The target was a Knr4/Smi1-like domain-containing protein from Prevotellaceae. Its binding site consisted mostly of strands and the loops around them, and the binder was a 113-residue nanobody.

Target sequence: MDFQVLSKAKADIHSIEQELSVSIPADYKAFLIEHNGICTENTIVRIEAIEEETLLNVLFGSDPQLNRALTLEYWNTEYKDDIPESALLIGDFQDGGFLLLIPAGNDKGVYYYDHAYTFESSDDDGNTYFLADTFDAFINSLK

Starting nanobody: EVQLVESGGGVVQPGGSLRLSCVASRISSDLRLMAWYRQTPGNQRDWLATIFKSGDTLYADSVKGRFTVSRDNAKNTVYLQMNSLRPEDTALYYCRDNVYGYWGQGTLVTVSS

Computed backbone of the complex, before any changes:
């Protein structure tokens, strides 16, 4: 996967967890510490349930110097009432969907979440699809 | 080989209620991520609601407050409770496994005055 890192600042994991009231799983935490957000242009993600492909756009970072649309804090605050309580929006796709992480419990996993209303009329498949059991499983599938 | 079977559709007056069921006759998944859709003639299927394995739910704005999705893990069944039904709710209703992409055959709901 070819990508650019969004911020050279170190992500403050405790601040993120405190502000967003979430516990970041170890694999995603390690990624976020190593790369405080990324953008990519040609990374294909397959959604098996609909036999479709989309392009990963951004994995959000945490840095006051970043454009807010590239940050974990902005999107998770804006969509707090639209996602499950324990969930975390961690990125987006070029089609306007979100990458959703549920860090623990029976629903643990990584999901495609379509709340962007890209097709506001009828959208046969505009909702939530399973992608991977863990963040590392998701990232490793992209190689 | 896995089959999702919807039931509970029928004819109901405006303001009425129906409860739809979706049962897996042979399950290849544990119903980890299930959703309800509906389709009117000539249109794409519209997403209505999602239910996770835990019972956590998401709803489309068009049905929030009127429709409730639930599950009974012991019966491998997902439900859609539809209240305050309107003529525009007339559609073929489908359940779907959004891990593997399996569809049911649909159950027809007609809301007529």
């Amino acid at each position: 996967m070819d990508f650019q890192v969004l911020s050279k600042a170190k992500a403050d994991i405790h601040s993120i967890e405190q502000e967003l009231s979430v516990s970041i799983p170890a694999d995603y935490k390690a990624f976020l510490i190593e790369h405080n957000g990324i953008c990519t242009e040609n990374t294909i993600v397959r959604i098996e349930a609909i036999e479709e492909e989309t392009l990963l756009n951004v994995l959000f970072g945490s840095d006051p110097q970043l454009n807010r649309a590239l940050t974990l804090e902005y999107w998770n605050t804006e969509y707090k009432d639209d996602i499950p309580e324990s969930a975390l929006l961690i990125g987006d796709f070029q089609d306007g969907g979100f990458l959703l992480l549920i860090p623990a419990g029976n629903d643990k996993g990584v999901y495609y979440y379509d709340h962007a209303y890209t097709f506001e009329s009828s959208d046969d498949d505009g909702n939530t699809y399973f992608l991977a059991d863990t963040f590392d499983a998701f990232i490793n599938s992209l190689k | 080989e896995v089959q999702l079977v919807e039931s509970g559709g029928g004819v109901v007056q405006p303001g009425g209620s129906l409860r739809l069921s979706c049962v897996a006759s042979r399950i290849s998944s544990d119903l980890r991520l299930m959703a309800w859709y509906r389709q009117t003639p000539g249109n794409q299927r519209d997403w209505l609601a999602t239910i996770f394995k835990s019972g956590d739910t998401l709803y489309a704005d068009s049905v929030k407050g009127r429709f409730t999705v639930s599950r009974d893990n012991a019966k491998n069944t997902v439900y859609l409770q539809m209240n305050s039904l309107r003529p525009e709710d007339t559609a073929l209703y489908y359940c779907r496994d959004n891990v593997y992409g399996y569809w049911g055959q649909g159950t027809l709901v007609t809301v007529s005055s």

All structures and effects on binding were computed, and none was measured. Residues were numbered sequentially along each chain, without an antibody numbering scheme.

The site included a target strand from Gly126 to Phe130, a largely hydrophobic patch of Ile83, Pro84, Ile102, Tyr111 and Tyr113, and a loop carrying Asp107. In the starting model, the binder's CDR2 covered the patch and loop, while CDR1, CDR3 and framework residues Tyr37 and Trp47 met the strand. Each variant was compared with its parent, the best design at that point.

The first variant combined Phe52Tyr and Lys53Asp in CDR2. Phe52 had rested against the target's Pro84, Ile102, Asp107, Tyr111 and Thr128, and the backbone of Lys53 had hydrogen-bonded to Asp107. The calculation strongly disfavored the pair, and no reliable binding pose emerged. A carboxylate beside Asp107 may have been repelled, or the new hydroxyl may have suited the nonpolar patch poorly.

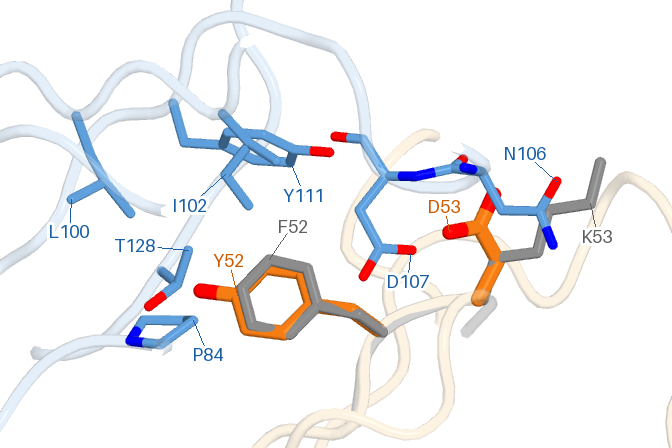
Phe52Tyr and Lys53Asp are laid onto the parent's pose near target Pro84, Asp107 and Tyr111, with old side chains gray, new ones orange and target residues blue. Throughout, dashed lines are the polar contacts of just the one model drawn; the text counts only contacts that most of the models share.

Thr50Lys in CDR2 came next, with Arg96Tyr in CDR3. Thr50 had only grazed target Asn127 and Thr128, while Arg96 had donated a hydrogen bond to the backbone of target Ala49. This variant was also heavily disfavored and could not be placed with confidence. Lysine may have lacked room, and tyrosine probably could not reproduce the arginine's bond.

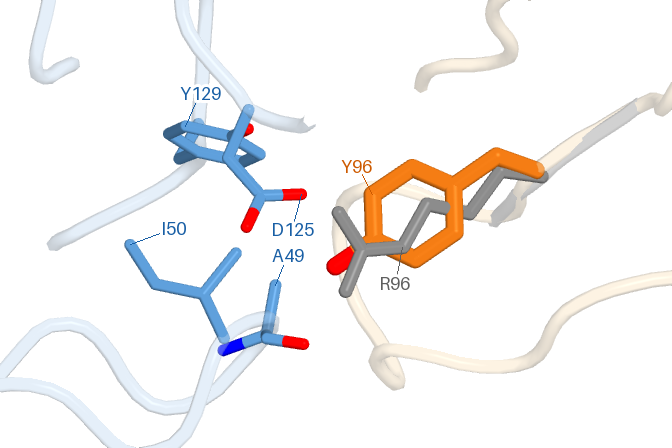
Arg96Tyr is overlaid on the parent's pose beside target Ala49, Ile50 and Tyr129.

Phe52Tyr was then paired with Asp56Trp. Phe52 had occupied the hydrophobic patch, and the binder's Asp56 had sat near the like charge of target Asp107. The calculation disfavored the result by a wide margin. Trp56 reached target Asp82, Ile83 and Pro84, Tyr52 lost Thr128, and the binder's Thr50 gained a hydrogen bond to Asn127. The binder's Leu58, however, lost its packing against Ile83 and Pro84, suggesting that displacing it may have cost more than removing the repulsion gained.

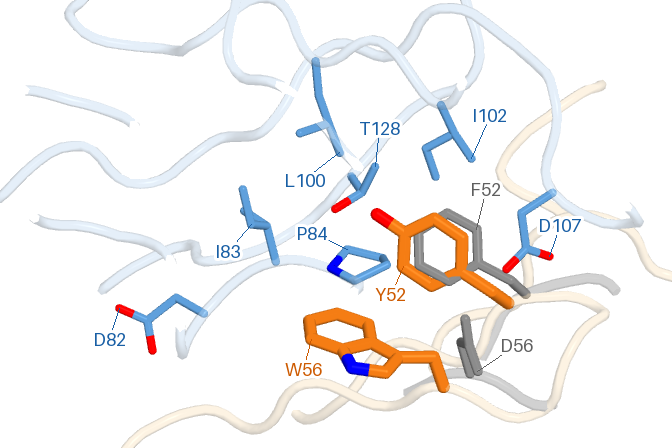
Phe52Tyr and Asp56Trp are shown with target Asp82, Ile83, Pro84 and Asp107.

Another variant carried Lys53Arg and, in CDR3, Tyr100Ile. Lys53 had bonded to target Asp107 through its backbone, and Tyr100 had brushed target Glu48 and Ala49. The calculation had no clear preference, so the parent stayed. Both new residues behaved like the old ones, and the binder's Ala60 gained contact with target Asp124. Neither replaced side chain appeared to be essential.

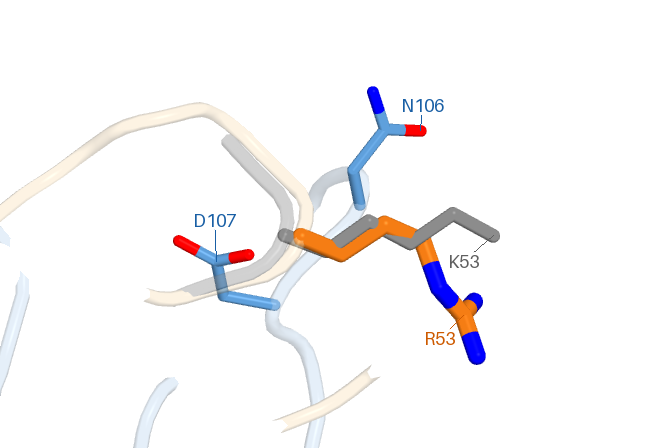
Lys53Arg is shown beside target Asn106 and Asp107.

Arg32Lys was made alone in CDR1, where the arginine had leaned on target Phe130 and formed a salt bridge with Asp133. The calculation favored this change, and the variant became the parent. Lys32 kept the Phe130 contact but traded the salt bridge for hydrogen bonds to the backbone of target Asn106 and Lys108. Its compact ammonium group may have fitted that loop's carbonyls well enough to outweigh the lost ion pair.

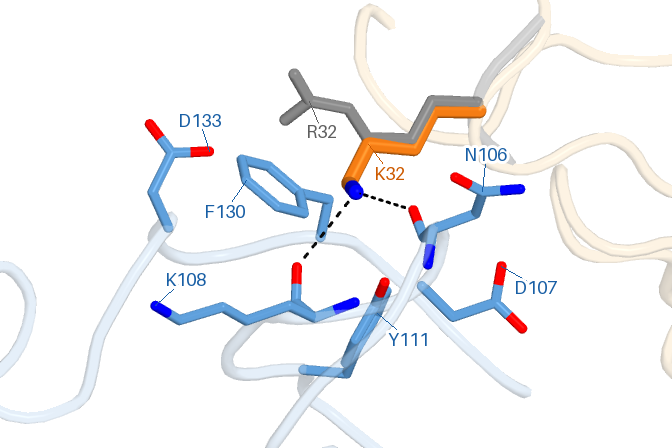
Arg32Lys is shown among target Asn106, Lys108, Phe130 and Asp133.

With Lys32 in place, Leu58Pro replaced a CDR2 leucine that had nestled against target Ile83, Pro84 and Tyr113. It was strongly disfavored, leaving no dependable model of the complex. Proline lacks leucine's reach and its backbone amide hydrogen, so it could have both removed packing and distorted the binder locally.

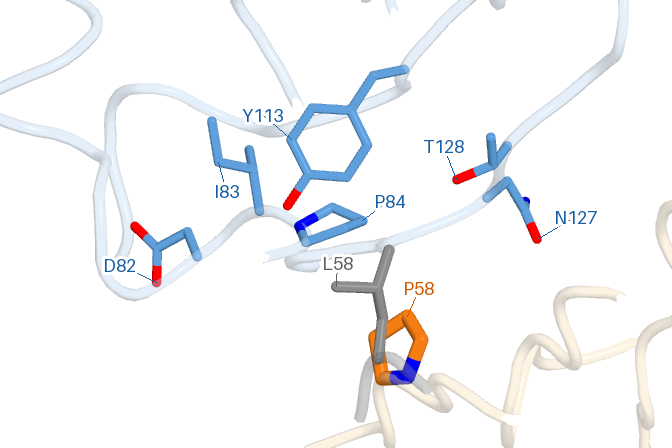
Leu58Pro is shown with target Ile83, Pro84 and Tyr113.

Lys53Val and Leu58Ile were tried together, altering the residue whose backbone held target Asp107 and the leucine against Ile83, Pro84 and Tyr113. The calculation sharply disfavored them. Val53 kept the backbone bond and touched target Asn106 and Asp107, but Ile58 lost Ile83, and the binder's Lys32 lost its bond to Asn106. Both new side chains branch next to the backbone, and either may have fitted poorly.

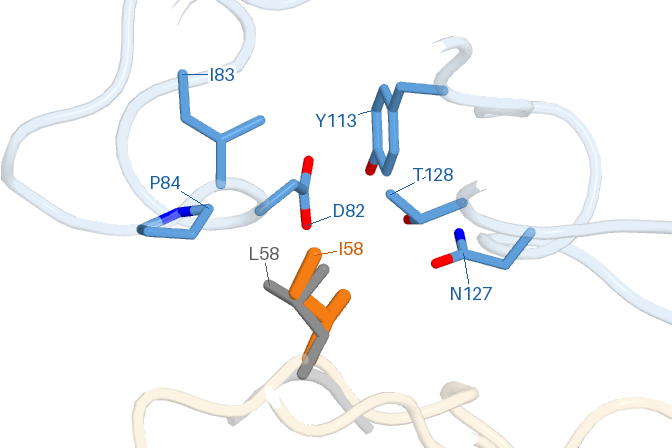
Leu58Ile is shown facing target Ile83, Pro84 and Tyr113.

The next variant joined Phe52Trp with Tyr100Arg. In the parent, Phe52 had contacted target Pro84, Ile102, Asp107 and Tyr111, while Tyr100 had skimmed Glu48 and Ala49. The pair was favored by the calculation, and both changes were carried forward with Lys32. Trp52 retained the phenylalanine's partners and added target Thr128, Lys32 now lay against Asp107, and Arg100 remained peripheral. The larger indole plausibly filled the patch better, although arginine near the acidic Glu48 could also have helped, and the two effects were not separated.

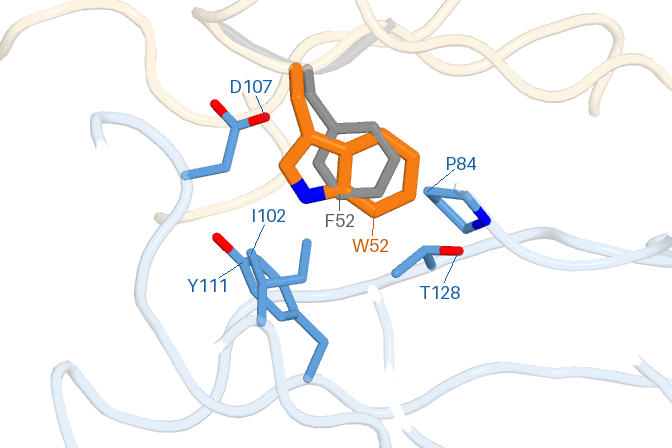
Phe52Trp is shown with target Pro84, Ile102, Asp107, Tyr111 and Thr128.

On this parent, Ser28Thr was combined with Lys53Arg. Ser28 in CDR1 had made no lasting target contact, whereas Lys53 now touched target Asn106 as well as bonding to Asp107. The variant was neither favored nor disfavored and was not kept. Thr28 stayed off the interface, and Arg53 lost the Asn106 contact but preserved the backbone bond, which probably mattered more.

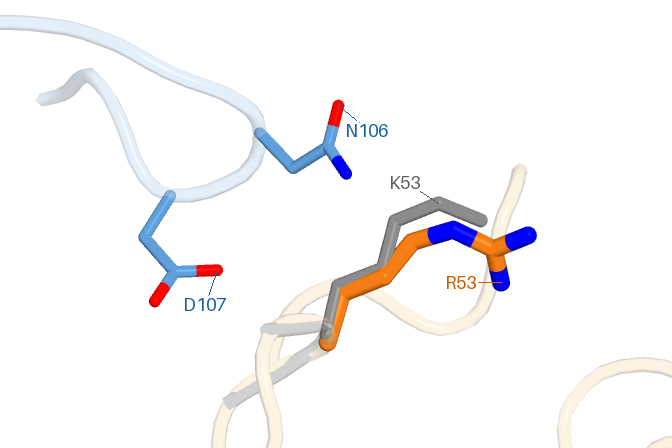
The Lys53Arg change of this pair is shown near target Asn106 and Asp107.

Lys53Arg was also tested alone, at the same contact with target Asn106 and Asp107. The calculation rated it about level with the parent, which was retained. Arginine reproduced both interactions, suggesting that the two long, basic side chains were interchangeable here.

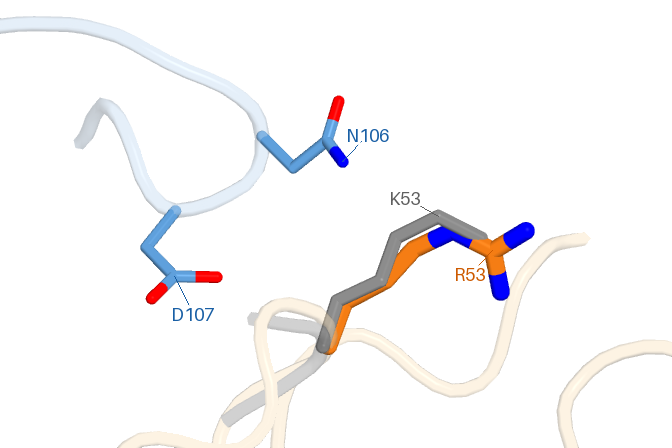
The single change Lys53Arg is shown with target Asn106 and Asp107.

Ser54Thr added a methyl group to a CDR2 serine that had hydrogen-bonded to target Asp107 through both backbone and side chain. The change was strongly disfavored. Thr54 kept those bonds and pressed against Asp107, and the binder's Trp47 gained a bond to the backbone of target Gly126. Packing was lost, however, between binder Tyr37 and target Asn127, and between binder Lys53 and target Asn106. The methyl may have shifted the way the whole nanobody sat.

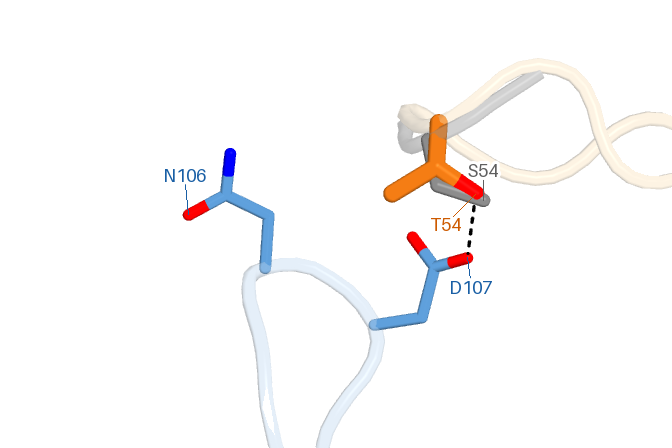
Ser54Thr is shown next to target Asn106 and Asp107.

Ser29Asp was introduced with Lys53Arg. Ser29 in CDR1 had no consistent partner, and Lys53 had engaged target Asn106 and Asp107. The calculation disfavored this variant. Arg53 kept those contacts and Asp29 found no steady ones, while the binder's Lys32 no longer rested on Asp107. Because Lys53Arg alone had been neutral, the aspartate was the likelier cause, perhaps through its charge or an effect on the shape of CDR1.

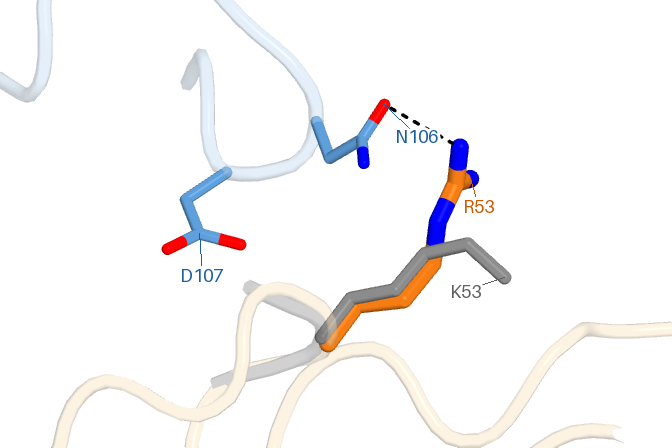
Lys53Arg, made here alongside Ser29Asp, is shown by target Asn106 and Asp107.

Leu33Tyr changed a CDR1 residue that had sat against target Tyr111, Thr128 and Tyr129. It was disfavored by a large margin, and the binder's placement became uncertain. The long, rigid phenol was probably too large for the space that leucine had filled.

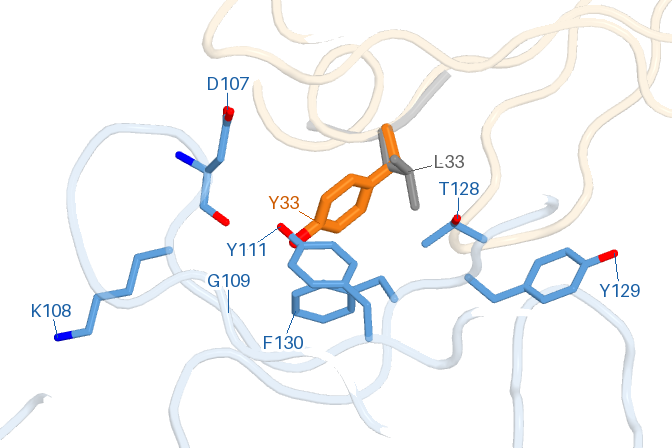
Leu33Tyr is laid onto the parent's pose among target Tyr111, Thr128, Tyr129 and Phe130.

Leu58Gly and Arg96Phe followed. The leucine had covered target Ile83, Pro84 and Tyr113, and the arginine had bonded to the backbone of Ala49. The calculation heavily disfavored the combination and found no convincing pose. Glycine offers no side chain for packing and the phenyl ring has no hydrogen-bond donor, so either loss could have been responsible.

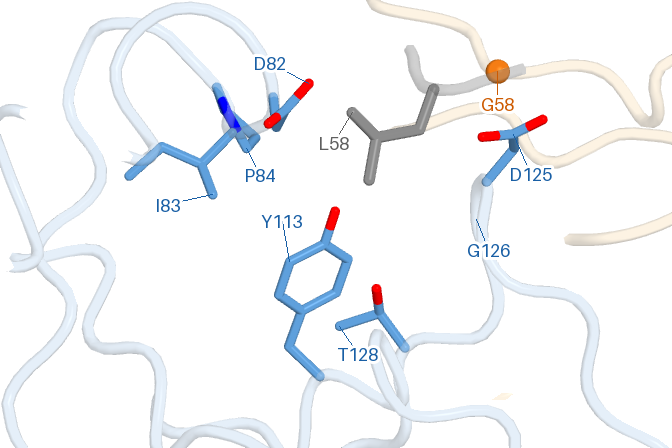
Leu58Gly is shown opposite target Ile83, Pro84 and Tyr113.

Thr50Ser was paired with Arg96Ile. Thr50 had lightly touched target Thr128, and Arg96 had held the backbone of Ala49. This variant, too, was strongly disfavored. Ser50 only just reached target Asn127, and Ile96 had no stable contact. The binder's Tyr37 exchanged its packing against Asn127 for a hydrogen bond to Tyr129, and its Ala60 met target Asp124. Loss of the arginine's bond was a plausible cause, though the serine could have contributed.

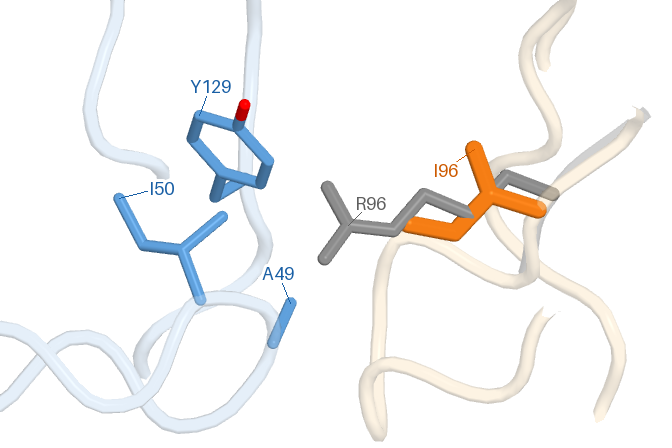
Arg96Ile is shown with target Ala49, Ile50 and Tyr129.

Leu58Met put an unbranched side chain where leucine had met target Ile83, Pro84 and Tyr113. The calculation disfavored it. Met58 kept Pro84 and Tyr113 but lost Ile83, as isoleucine had, suggesting that leucine's shape mattered in addition to its hydrophobicity.

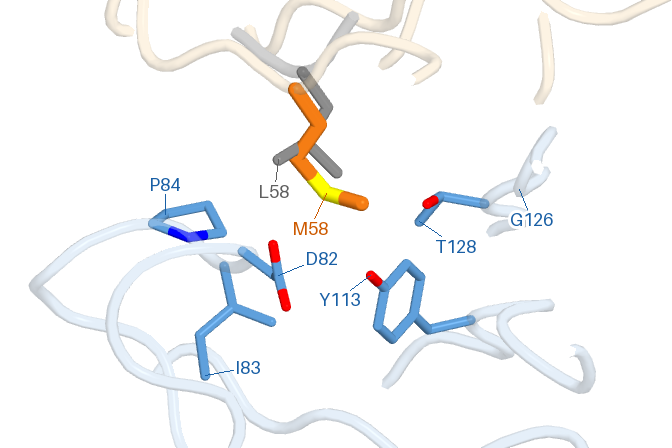
Leu58Met is shown alongside target Ile83, Pro84 and Tyr113.

Arg96Phe and Asn98Arg were combined in CDR3. Arg96 had bonded to target Ala49, while Asn98 had hydrogen-bonded to the backbone of target Thr128, lain against Tyr129 and paired backbone to backbone with Phe130. The pair was strongly disfavored by the calculation, with no trustworthy pose. The two bulky replacements may have disrupted the hydrogen bonds that held CDR3 to the target's backbone.

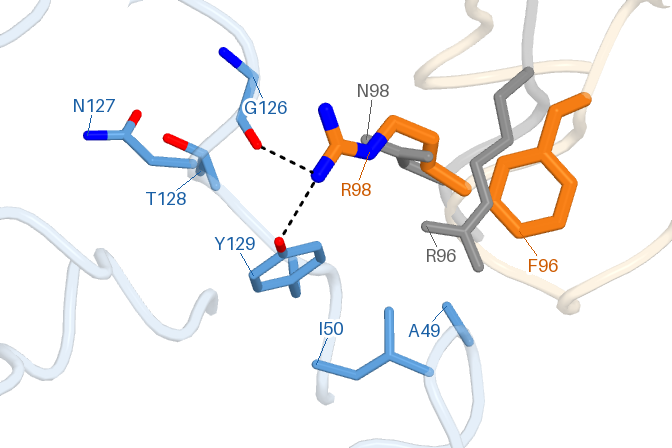
Arg96Phe and Asn98Arg are shown near target Ala49, Thr128 and Tyr129.

The best design overall carried Arg32Lys, Phe52Trp and Tyr100Arg. The calculation strongly favored it over the starting nanobody, and its interface was predicted with confidence.

Final sequence: EVQLVESGGGVVQPGGSLRLSCVASRISSDLKLMAWYRQTPGNQRDWLATIWKSGDTLYADSVKGRFTVSRDNAKNTVYLQMNSLRPEDTALYYCRDNVRGYWGQGTLVTVSS

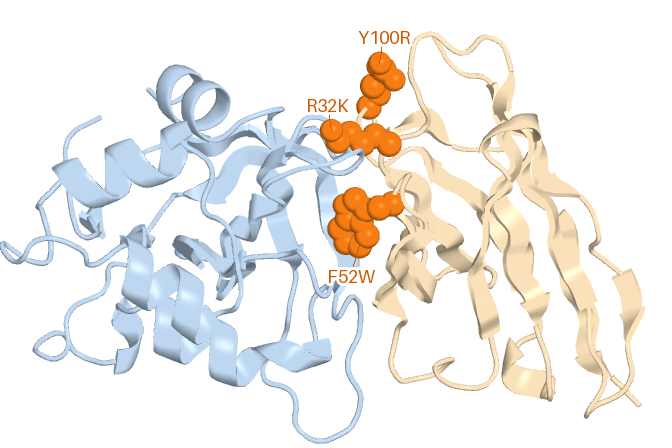
The final complex is shown with the target pale blue, the binder pale orange and the side chains that differ from the start as orange spheres.

Taken together, the predictions favored a binder with closely fitted hydrophobic side chains: Leu33 against target Tyr111 and the strand, Leu58 against Ile83, Pro84 and Tyr113, and an aromatic ring at 52, with tryptophan favored in the company of Arg100. At the target's Asp107 loop, they preferred lysine to arginine at binder position 32 and serine to threonine at 54, while accepting lysine or arginine at 53. The favored designs also kept Arg96 bonded to the backbone of target Ala49, and Tyr37, Trp47, Asn98 and Val99 along the target strand, although none of these was changed alone.

The predictions argued against tyrosine at 33, extra bulk at 54, any tested replacement of Leu58 and, probably, an acidic residue at 29. Variants with Tyr52, Asp53 or no Arg96 were strongly disfavored as well, but each carried a second change. Extra contacts were not enough on their own, and were often predicted to come at the expense of packing the binder already had.